Biochemist: The target is a polysaccharide biosynthesis protein from Clostridioides difficile, possibly just one domain, and the binder is a 64-residue minibinder.

Target: MIPKKIHYVWFGGPKGNIENICINSWKEKLPEYEIVEWNEKNFDIEKEIKGNKFLEECYKRKLWAFISDYTRIKVLYEQGGVYMDTDMQILKDITPLLENNRLICGYEDDREYINGAIIGVEKGHPFLKDLLEYYEKEVLTSSLFTIPKIMTHLMEKNYKKIDPNNYEEGIRVYDKEYFYPFGI

Starting binder: LSKKLASYLRPYAEEAVEIIEARGITELFDKMELHQYLRDTHGLSATEGARVLDAALEEVKRRQ

A model of the two together, with the target as the first chain:
């Protein structure tokens, strides 16, 4: 069962109007969900970089977007729940989309790439473990370093596709209209 | 530049090509720094930044 806990990552200064509008939509449409911000105070980046050369280099170079990419995967693996980008506005209760699935995410387009802007998952799901291992062991020697490309690559490599919207291990990939109606 | 790149993103890809060629960008972390720069400077999403960077890298490779 996917926990009713929303994670978002925000390193740095004050949030803008877009982020506030989107986070407020979560509070309005998902009132029974706990909302957790991950930031410098509760994600110990200096601890996490030990033994992780990718993250160490990101921290040294101040590549906050890529640190956020890693952080979302780490907190989801450890706690489960729903990660959302702070520019994602929720228009309807998403709880029905979580039910009977171990992991949910969406396509960002016509099924070419999985998008990492929303990820709902059980604690300890093997796909999240695959992602963490990729960042720790493979990303430094790969051309795939953005989260949509990494997620799509590992999904297709490691999981049997049952149909375009379902993979083994209880993975559901919703079409773009569920989360990204205008496409990117 | 690839015709698949959305028209509104083309100026960003043209800038990225210039940076890649001027700095000789080939290494992973330099590509990641360029991606972050494009996002921070132009307010691009992660996906928009990735598409811009991919188009730019393809164009630089094609010129070689």
């Amino acid at each position: 069962m996917i926990p009713k806990k929303i994670h978002y990552v925000w390193f740095g200064g004050p949030k803008g109007n877009i982020e506030n509008i989107c986070i407020n939509s979560w509070k309005e449409k998902l009132p029974e969900y706990e909302i957790v911000e991950w930031n410098e105070k509760n994600f110990d980046i200096e601890k996490e970089i030990k033994g992780n050369k990718f993250l160490e280099e990101c921290y040294k170079r101040k590549l906050w977007a890529f640190i956020s990419d890693y952080t979302r995967i780490k907190v989801l693996y450890e706690q489960g729940g729903v990660y959302m980008d702070t520019d994602m506005q929720i228009l309807k209760d998403i709880t029905p989309l979580l039910e009977n699935n171990r992991l949910i995410c969406g396509y960002e387009d016509d099924r070419e790439y999985i998008n990492g802007a929303i990820i709902g998952v059980e604690k300890g799901h093997p796909f999240l473990k695959d992602l963490l291992e990729y960042y720790e062991k493979e990303v430094l020697t790969s051309s795939l370093f953005t989260i949509p490309k990494i997620m799509t690559h590992l999904m297709e490599k490691n999981y049997k596709k049952i149909d375009p919207n379902n993979y083994e291990e209880g993975i559901r990939v919703y079409d773009k209209e569920y989360f990204y109606p205008f496409g990117i | 530049l690839s015709k698949k790149l959305a028209s509104y993103l083309r100026p960003y890809a043209e800038e990225a090509v210039e940076i890649i060629e001027a700095r000789g960008i080939t290494e992973l972390f330099d590509k990641m720094e360029l991606h972050q720069y494009l996002r921070d400077t132009h307010g691009l999403s992660a996906t928009e930044g990735a598409r811009v960077l991919d188009a730019a890298l393809e164009e630089v490779k094609r010129r070689q």

What is the site like?

Structural biologist: It spans helices and loops. The target offers a hydrophobic patch of F54, L63, F66, L140 and F145, along with basic R61 and K149 and acidic E108 and D109. The binder lays its second and third helices against them. Every structure and binding outcome here is a computed prediction, not a measurement.

Biochemist: With the starting binder as the reference, take S to P at position 45. This loop serine only grazes target I184.

Structural biologist: The mutation is predicted to diminish binding. Proline finds no lasting contact, and binder T47 loses its hydrogen bond and packing with target E108. The rigid ring may misalign the start of the third helix.

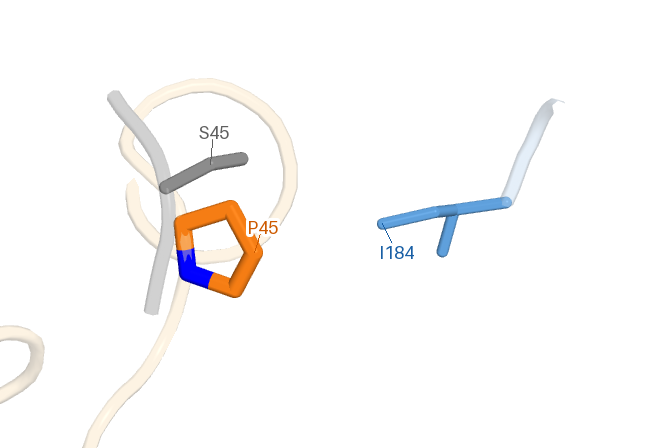
S to P at position 45 beside target I184, with the old side chain gray, the new one orange and target residues blue. Dashes in these pictures mark polar contacts in a single prediction; only those that persist from model to model count as bonds in the text.

Biochemist: What about L to F at position 28 with S to Y at position 45? L28, in the second helix, rests on target L140 and F145.

Structural biologist: Computed binding goes down. F28 adds target F54 and V139, and Y45 reaches target D87, but binder F29 loses its hold on target F54. The new ring may crowd its neighbor, though either mutation could be responsible.

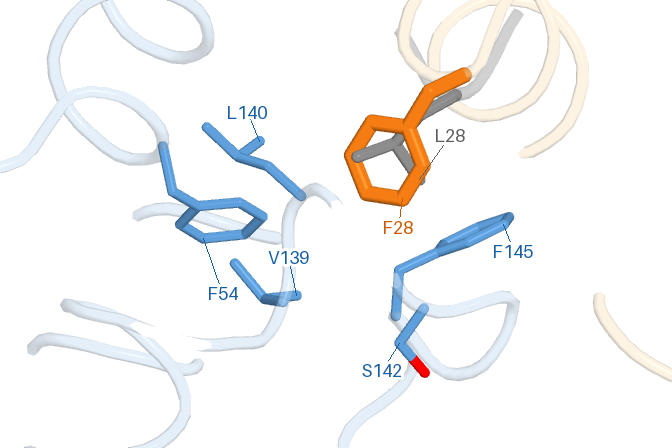
L to F at position 28, with target F54, V139, L140 and F145.

Biochemist: Next, F to R at position 29 and R to D at position 51. F29 lies against target F54, E57, R61 and L140, while R51, in the third helix, forms salt bridges with target E108 and D109.

Structural biologist: The calculation disfavors this mutant. R29 pairs with target E57 but gives up the hydrophobic contacts and sits near the like charge of target R61. D51 loses the salt bridges. Both changes plausibly cost something.

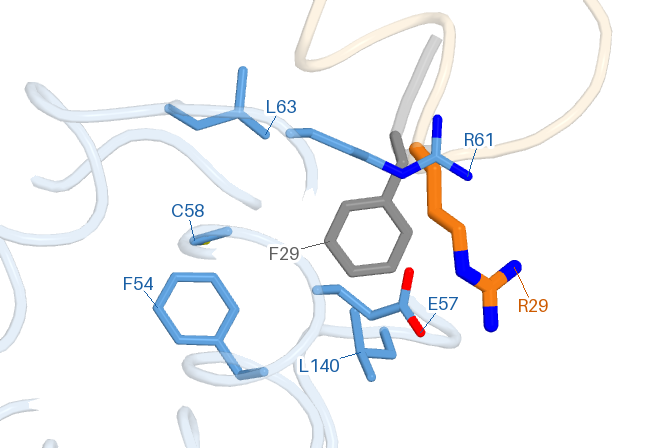
F to R at position 29, with target F54, E57, R61 and L140.

Biochemist: And M to Q at position 32 with E to D at position 33? M32 nestles among target F54, L63, F66 and F145. E33 forms a salt bridge with target R61 and touches L63.

Structural biologist: This pair is expected to reduce affinity sharply, and no reliable binding arrangement emerges. Glutamine probably suits the greasy patch poorly, and the shorter aspartate may struggle to reach target R61.

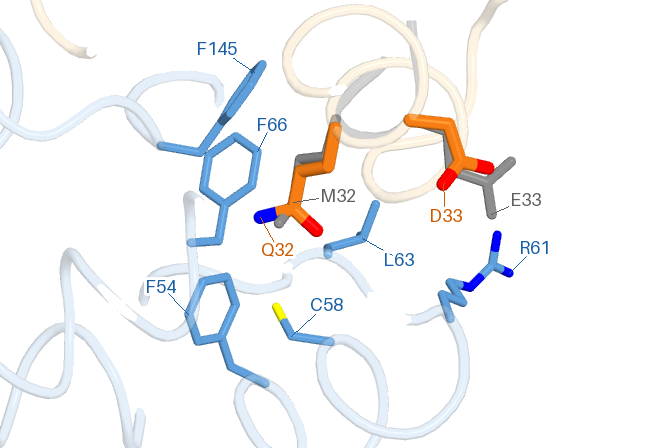
M to Q at position 32 and E to D at position 33, with target F54, R61, L63, F66 and F145.

Biochemist: How does A to D at position 50 fare? The alanine, in the third helix, touches target T146.

Structural biologist: It is predicted to boost binding, and this mutant becomes the reference. D50 hydrogen-bonds to target T146 and packs against both it and K149, so a carboxylate seems to suit this polar, positively charged spot. Binder H35 also gains contact with target F145, and binder T47 with target Y113.

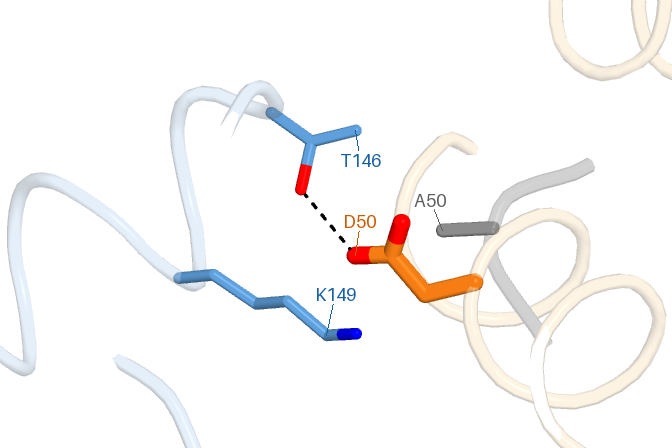
A to D at position 50, with target T146 and K149.

Biochemist: Then D to G at position 50, replacing the aspartate that meets target T146 and K149?

Structural biologist: Computed binding goes down. Glycine loses the hydrogen bond and merely brushes target K149, supporting a role for the aspartate side chain. Glycine may also loosen the helix.

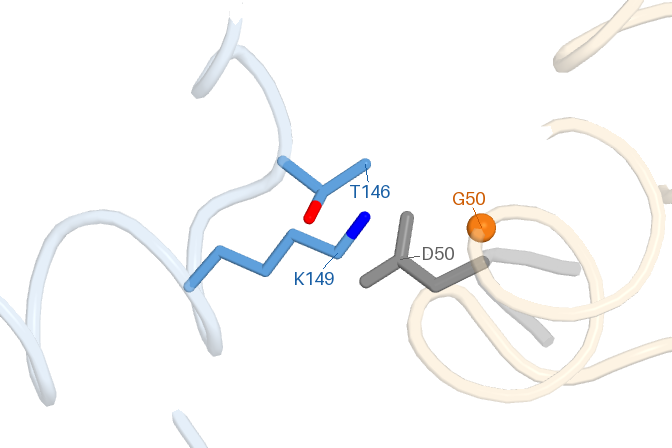
D to G at position 50, with target T146 and K149.

Biochemist: What of M to T at position 32 alone, where methionine contacts target F54, L63, F66 and F145?

Structural biologist: That is expected to reduce affinity. Threonine keeps the other contacts but misses target F54, and binder H35 and L53 slip off target F145. Binder R39 gains a salt bridge with target D69, though close to the like charge of R72. A short, branched side chain probably underfills the patch.

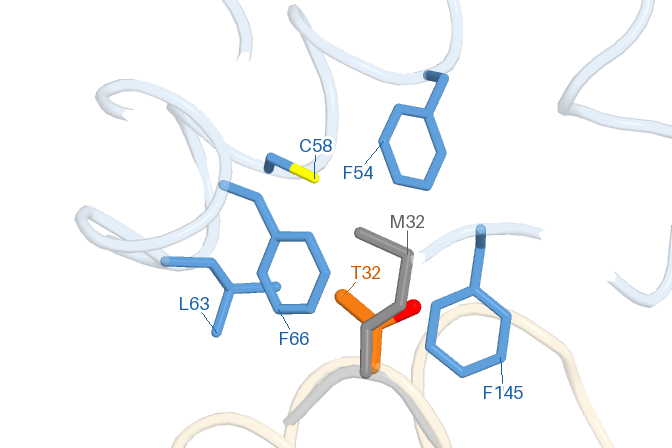
M to T at position 32, with target F54, L63, F66 and F145.

Biochemist: Consider D to V at position 50 with D to Y at position 54. Binder D50 hydrogen-bonds to target T146, and binder D54 forms a salt bridge with target K149.

Structural biologist: The calculation strongly disfavors the combination. V50 still packs but cannot make the hydrogen bond, and Y54 trades the salt bridge for a hydrogen bond to the backbone of target S143. Stripping both acids from around target K149 is the likely cost.

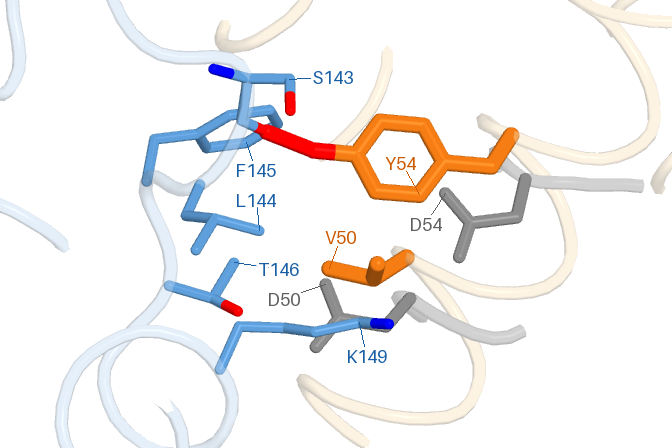
D to V at position 50 and D to Y at position 54, with target S143, T146 and K149.

Biochemist: Now L to M at position 1 and L to F at position 57, at the chain's start and in the third helix. Neither leucine touches the target consistently.

Structural biologist: Computed binding goes up, and both mutations enter the reference. Neither new residue makes a stable target contact, and binder L53 loses its packing against target F145, so the contacts don't explain the gain.

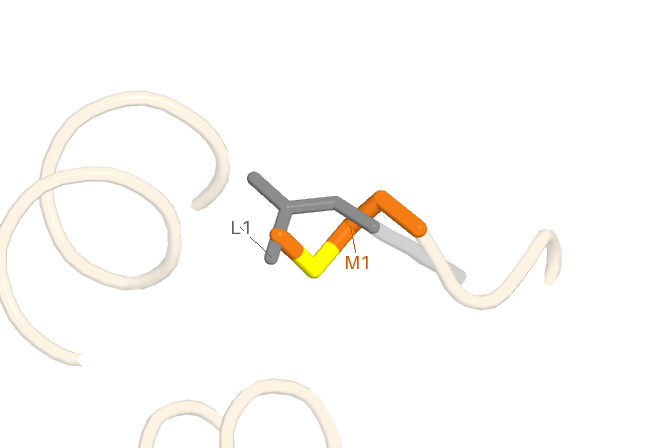
L to M at position 1, with no target residue near enough to draw.

Biochemist: What happens with F to Y at position 29 plus T to S at position 47? F29 contacts target F54, E57, R61 and L140. T47 hydrogen-bonds to target E108 and leans on it and Y113.

Structural biologist: Together they are predicted to diminish binding. Y29 loses target F54, while S47 keeps the hydrogen bond without the packing. The added hydroxyl may displace the ring at position 29, but the effects can't be separated.

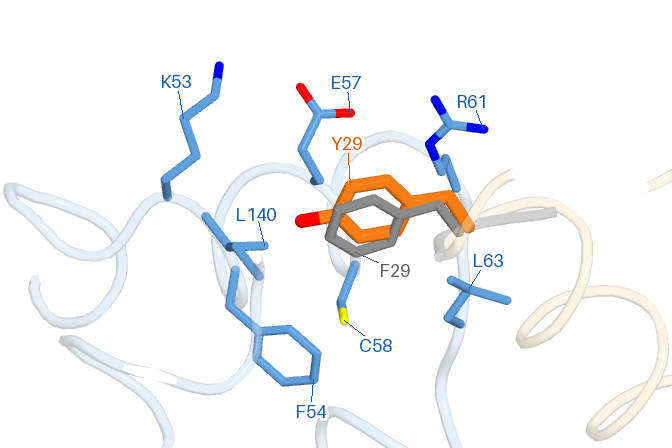
F to Y at position 29, with target F54, E57, R61 and L140.

Biochemist: Suppose T to S at position 47 comes with A to T at position 46. T47 meets target E108 and Y113, and A46 touches target P148.

Structural biologist: This mutant is expected to enhance affinity and becomes the reference. T46 packs against target T146 as well as P148. S47 hydrogen-bonds to target E108 and N115 and touches I184. Binder S45 now hydrogen-bonds to the backbone of target I184, binder E48 packs against that residue, and binder R39 meets target A65, although binder R51 loses a salt bridge with target E112. The start of the third helix seems to seat more snugly, but neither mutation can take sole credit.

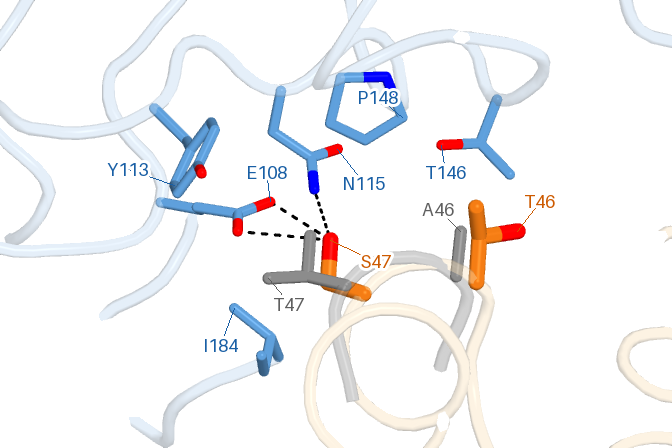
A to T at position 46 and T to S at position 47, with target E108, N115, T146, P148 and I184.

Biochemist: And R to W at position 39, in the second helix, where arginine rests on target A65?

Structural biologist: Computed binding is essentially unchanged, so the reference stays. Tryptophan makes no persistent contact, suggesting that the contact with target A65 contributes little.

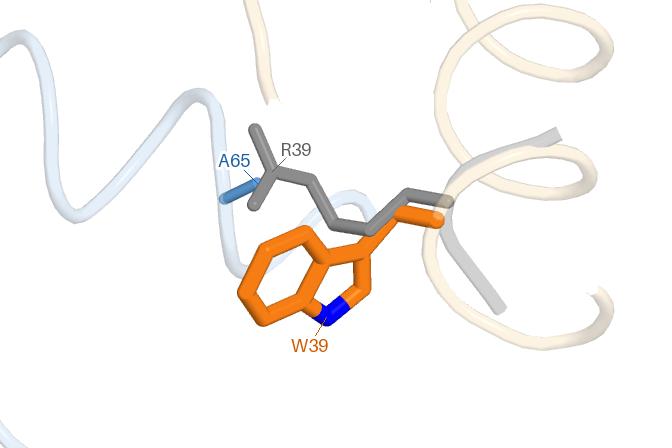
R to W at position 39, with target A65.

Biochemist: What about S to L at position 47? The serine hydrogen-bonds to target E108 and N115 and touches I184.

Structural biologist: The mutation is disfavored by the calculation. Leucine packs against target E108, Y113 and P148 but has no hydroxyl for those bonds. Binder S45 and E48 let go of target I184, and binder R51 swaps its salt bridge from target E108 to E112. The extra bulk probably shifts this end of the helix.

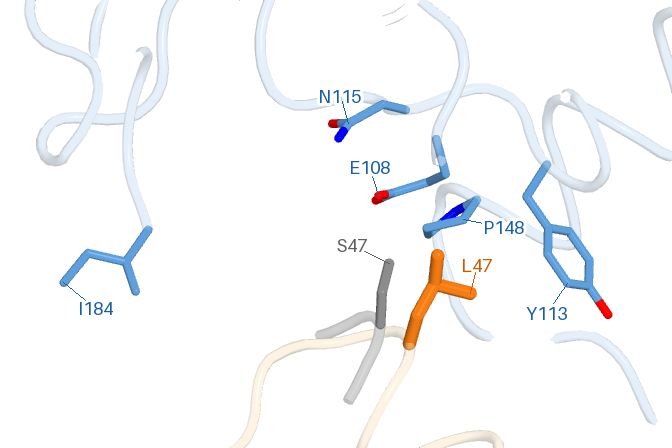
S to L at position 47, with target E108, Y113, N115, P148 and I184.

Biochemist: Take F to K at position 29 with M to D at position 32. Both original residues touch target F54, with F29 also covering target L140 and M32 covering target L63, F66 and F145.

Structural biologist: Computed binding goes down steeply, and the binder has no dependable placement. Burying charges against this hydrophobic surface would mean shedding their bound water, a likely reason for the drop.

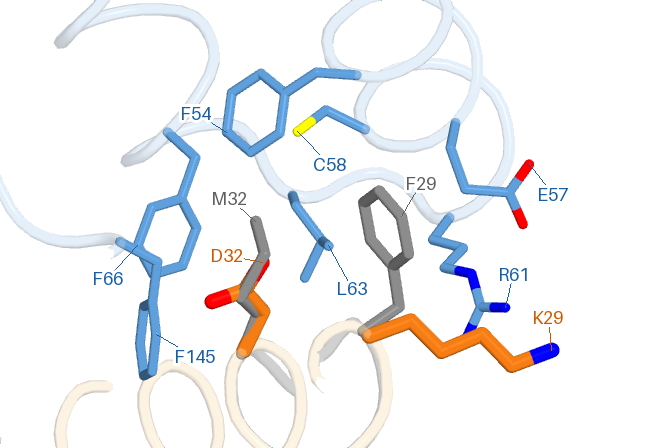
F to K at position 29 and M to D at position 32, overlaid on the reference's pose, with target F54, R61, L63, F66 and F145.

Biochemist: How about S to Y at position 45 with R to F at position 51? S45 bonds to the backbone of target I184. R51 forms salt bridges with target E108 and D109 and lies against Y113 and I184.

Structural biologist: These mutations are expected to reduce affinity. Both rings only skim the target, the backbone bond and salt bridges vanish, and binder S47 loses target N115 and I184. Aromatic bulk seems a poor substitute for these polar links.

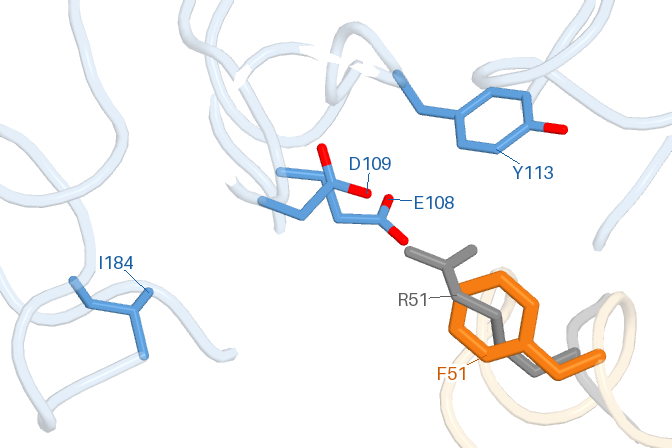
R to F at position 51, with target E108, D109, Y113 and I184.

Biochemist: And R to V at position 51 with L to K at position 53? R51 pairs with target E108 and D109, while L53, in the same helix, now only grazes target F145.

Structural biologist: The mutant is predicted to diminish binding. Valine has no regular target contact, and K53 packs against target F145 but brings its positive charge near target K149. Binder S45 and S47 also lose hydrogen bonds to target I184 and N115, respectively. Lost attraction and added repulsion may both contribute.

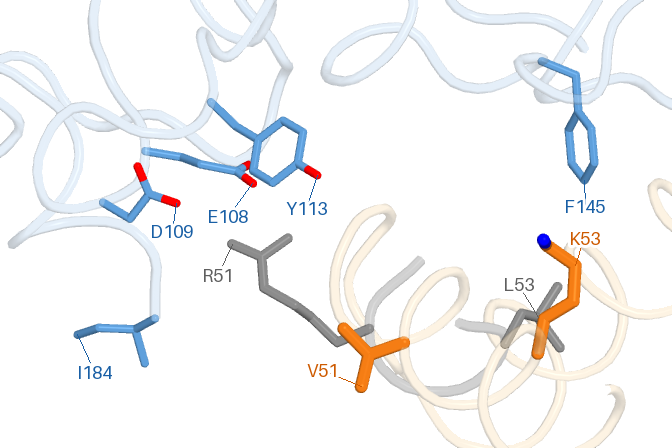
R to V at position 51 and L to K at position 53, with target E108, D109 and F145.

Biochemist: What does D to W at position 54 do? That aspartate forms a salt bridge with target K149.

Structural biologist: Computed binding goes down. Tryptophan finds no settled contact, binder R39 leaves target A65, and binder S45 loses its bond to target I184. As a lone mutation, this supports the value of an acid facing target K149.

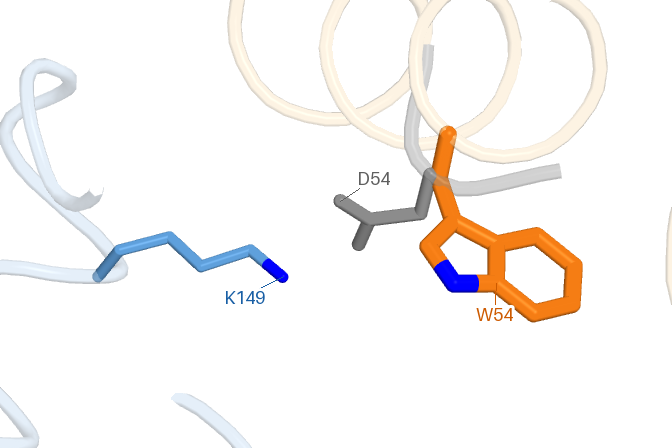
D to W at position 54, with target K149.

Biochemist: Which design comes out best overall?

Structural biologist: The current reference, carrying L to M at position 1, A to T at position 46, T to S at position 47, A to D at position 50 and L to F at position 57. Its predicted binding is far better than the starting binder's, and its interface is modelled with confidence.

Final binder: MSKKLASYLRPYAEEAVEIIEARGITELFDKMELHQYLRDTHGLSTSEGDRVLDAAFEEVKRRQ

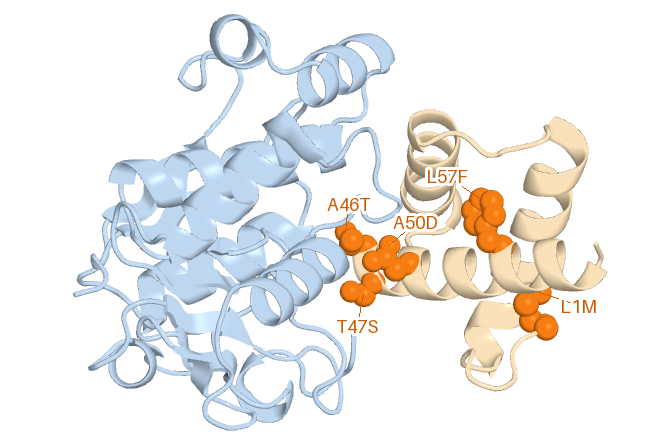
The whole final complex, with the target pale blue, the binder pale orange and side chains that differ from the start as orange spheres.

Biochemist: So what does this target want from a binder?

Structural biologist: On the binder's second helix, the predictions favor hydrophobic L28, F29 and M32 against the target's patch around F54 and F145, with acidic D30 and E33 facing target R61. Of these, only M32 is mutated alone, so its case is clearest.

On the third helix, they favor charge matching and hydrogen bonds: binder D50 and D54 near target T146 and K149, and binder R51 facing target E108 and D109. Small hydroxyl-bearing residues suit binder positions 45 to 47, beside target I184, P148 and N115, with S47 favored in company with T46. Position 39 tolerates tryptophan, and the gain from binder M1 and F57 remains unexplained.

The predictions argue against polar or charged replacements in the hydrophobic patch, proline at position 45, bulk at position 47, and trading the third helix's charged contacts for hydrophobic side chains.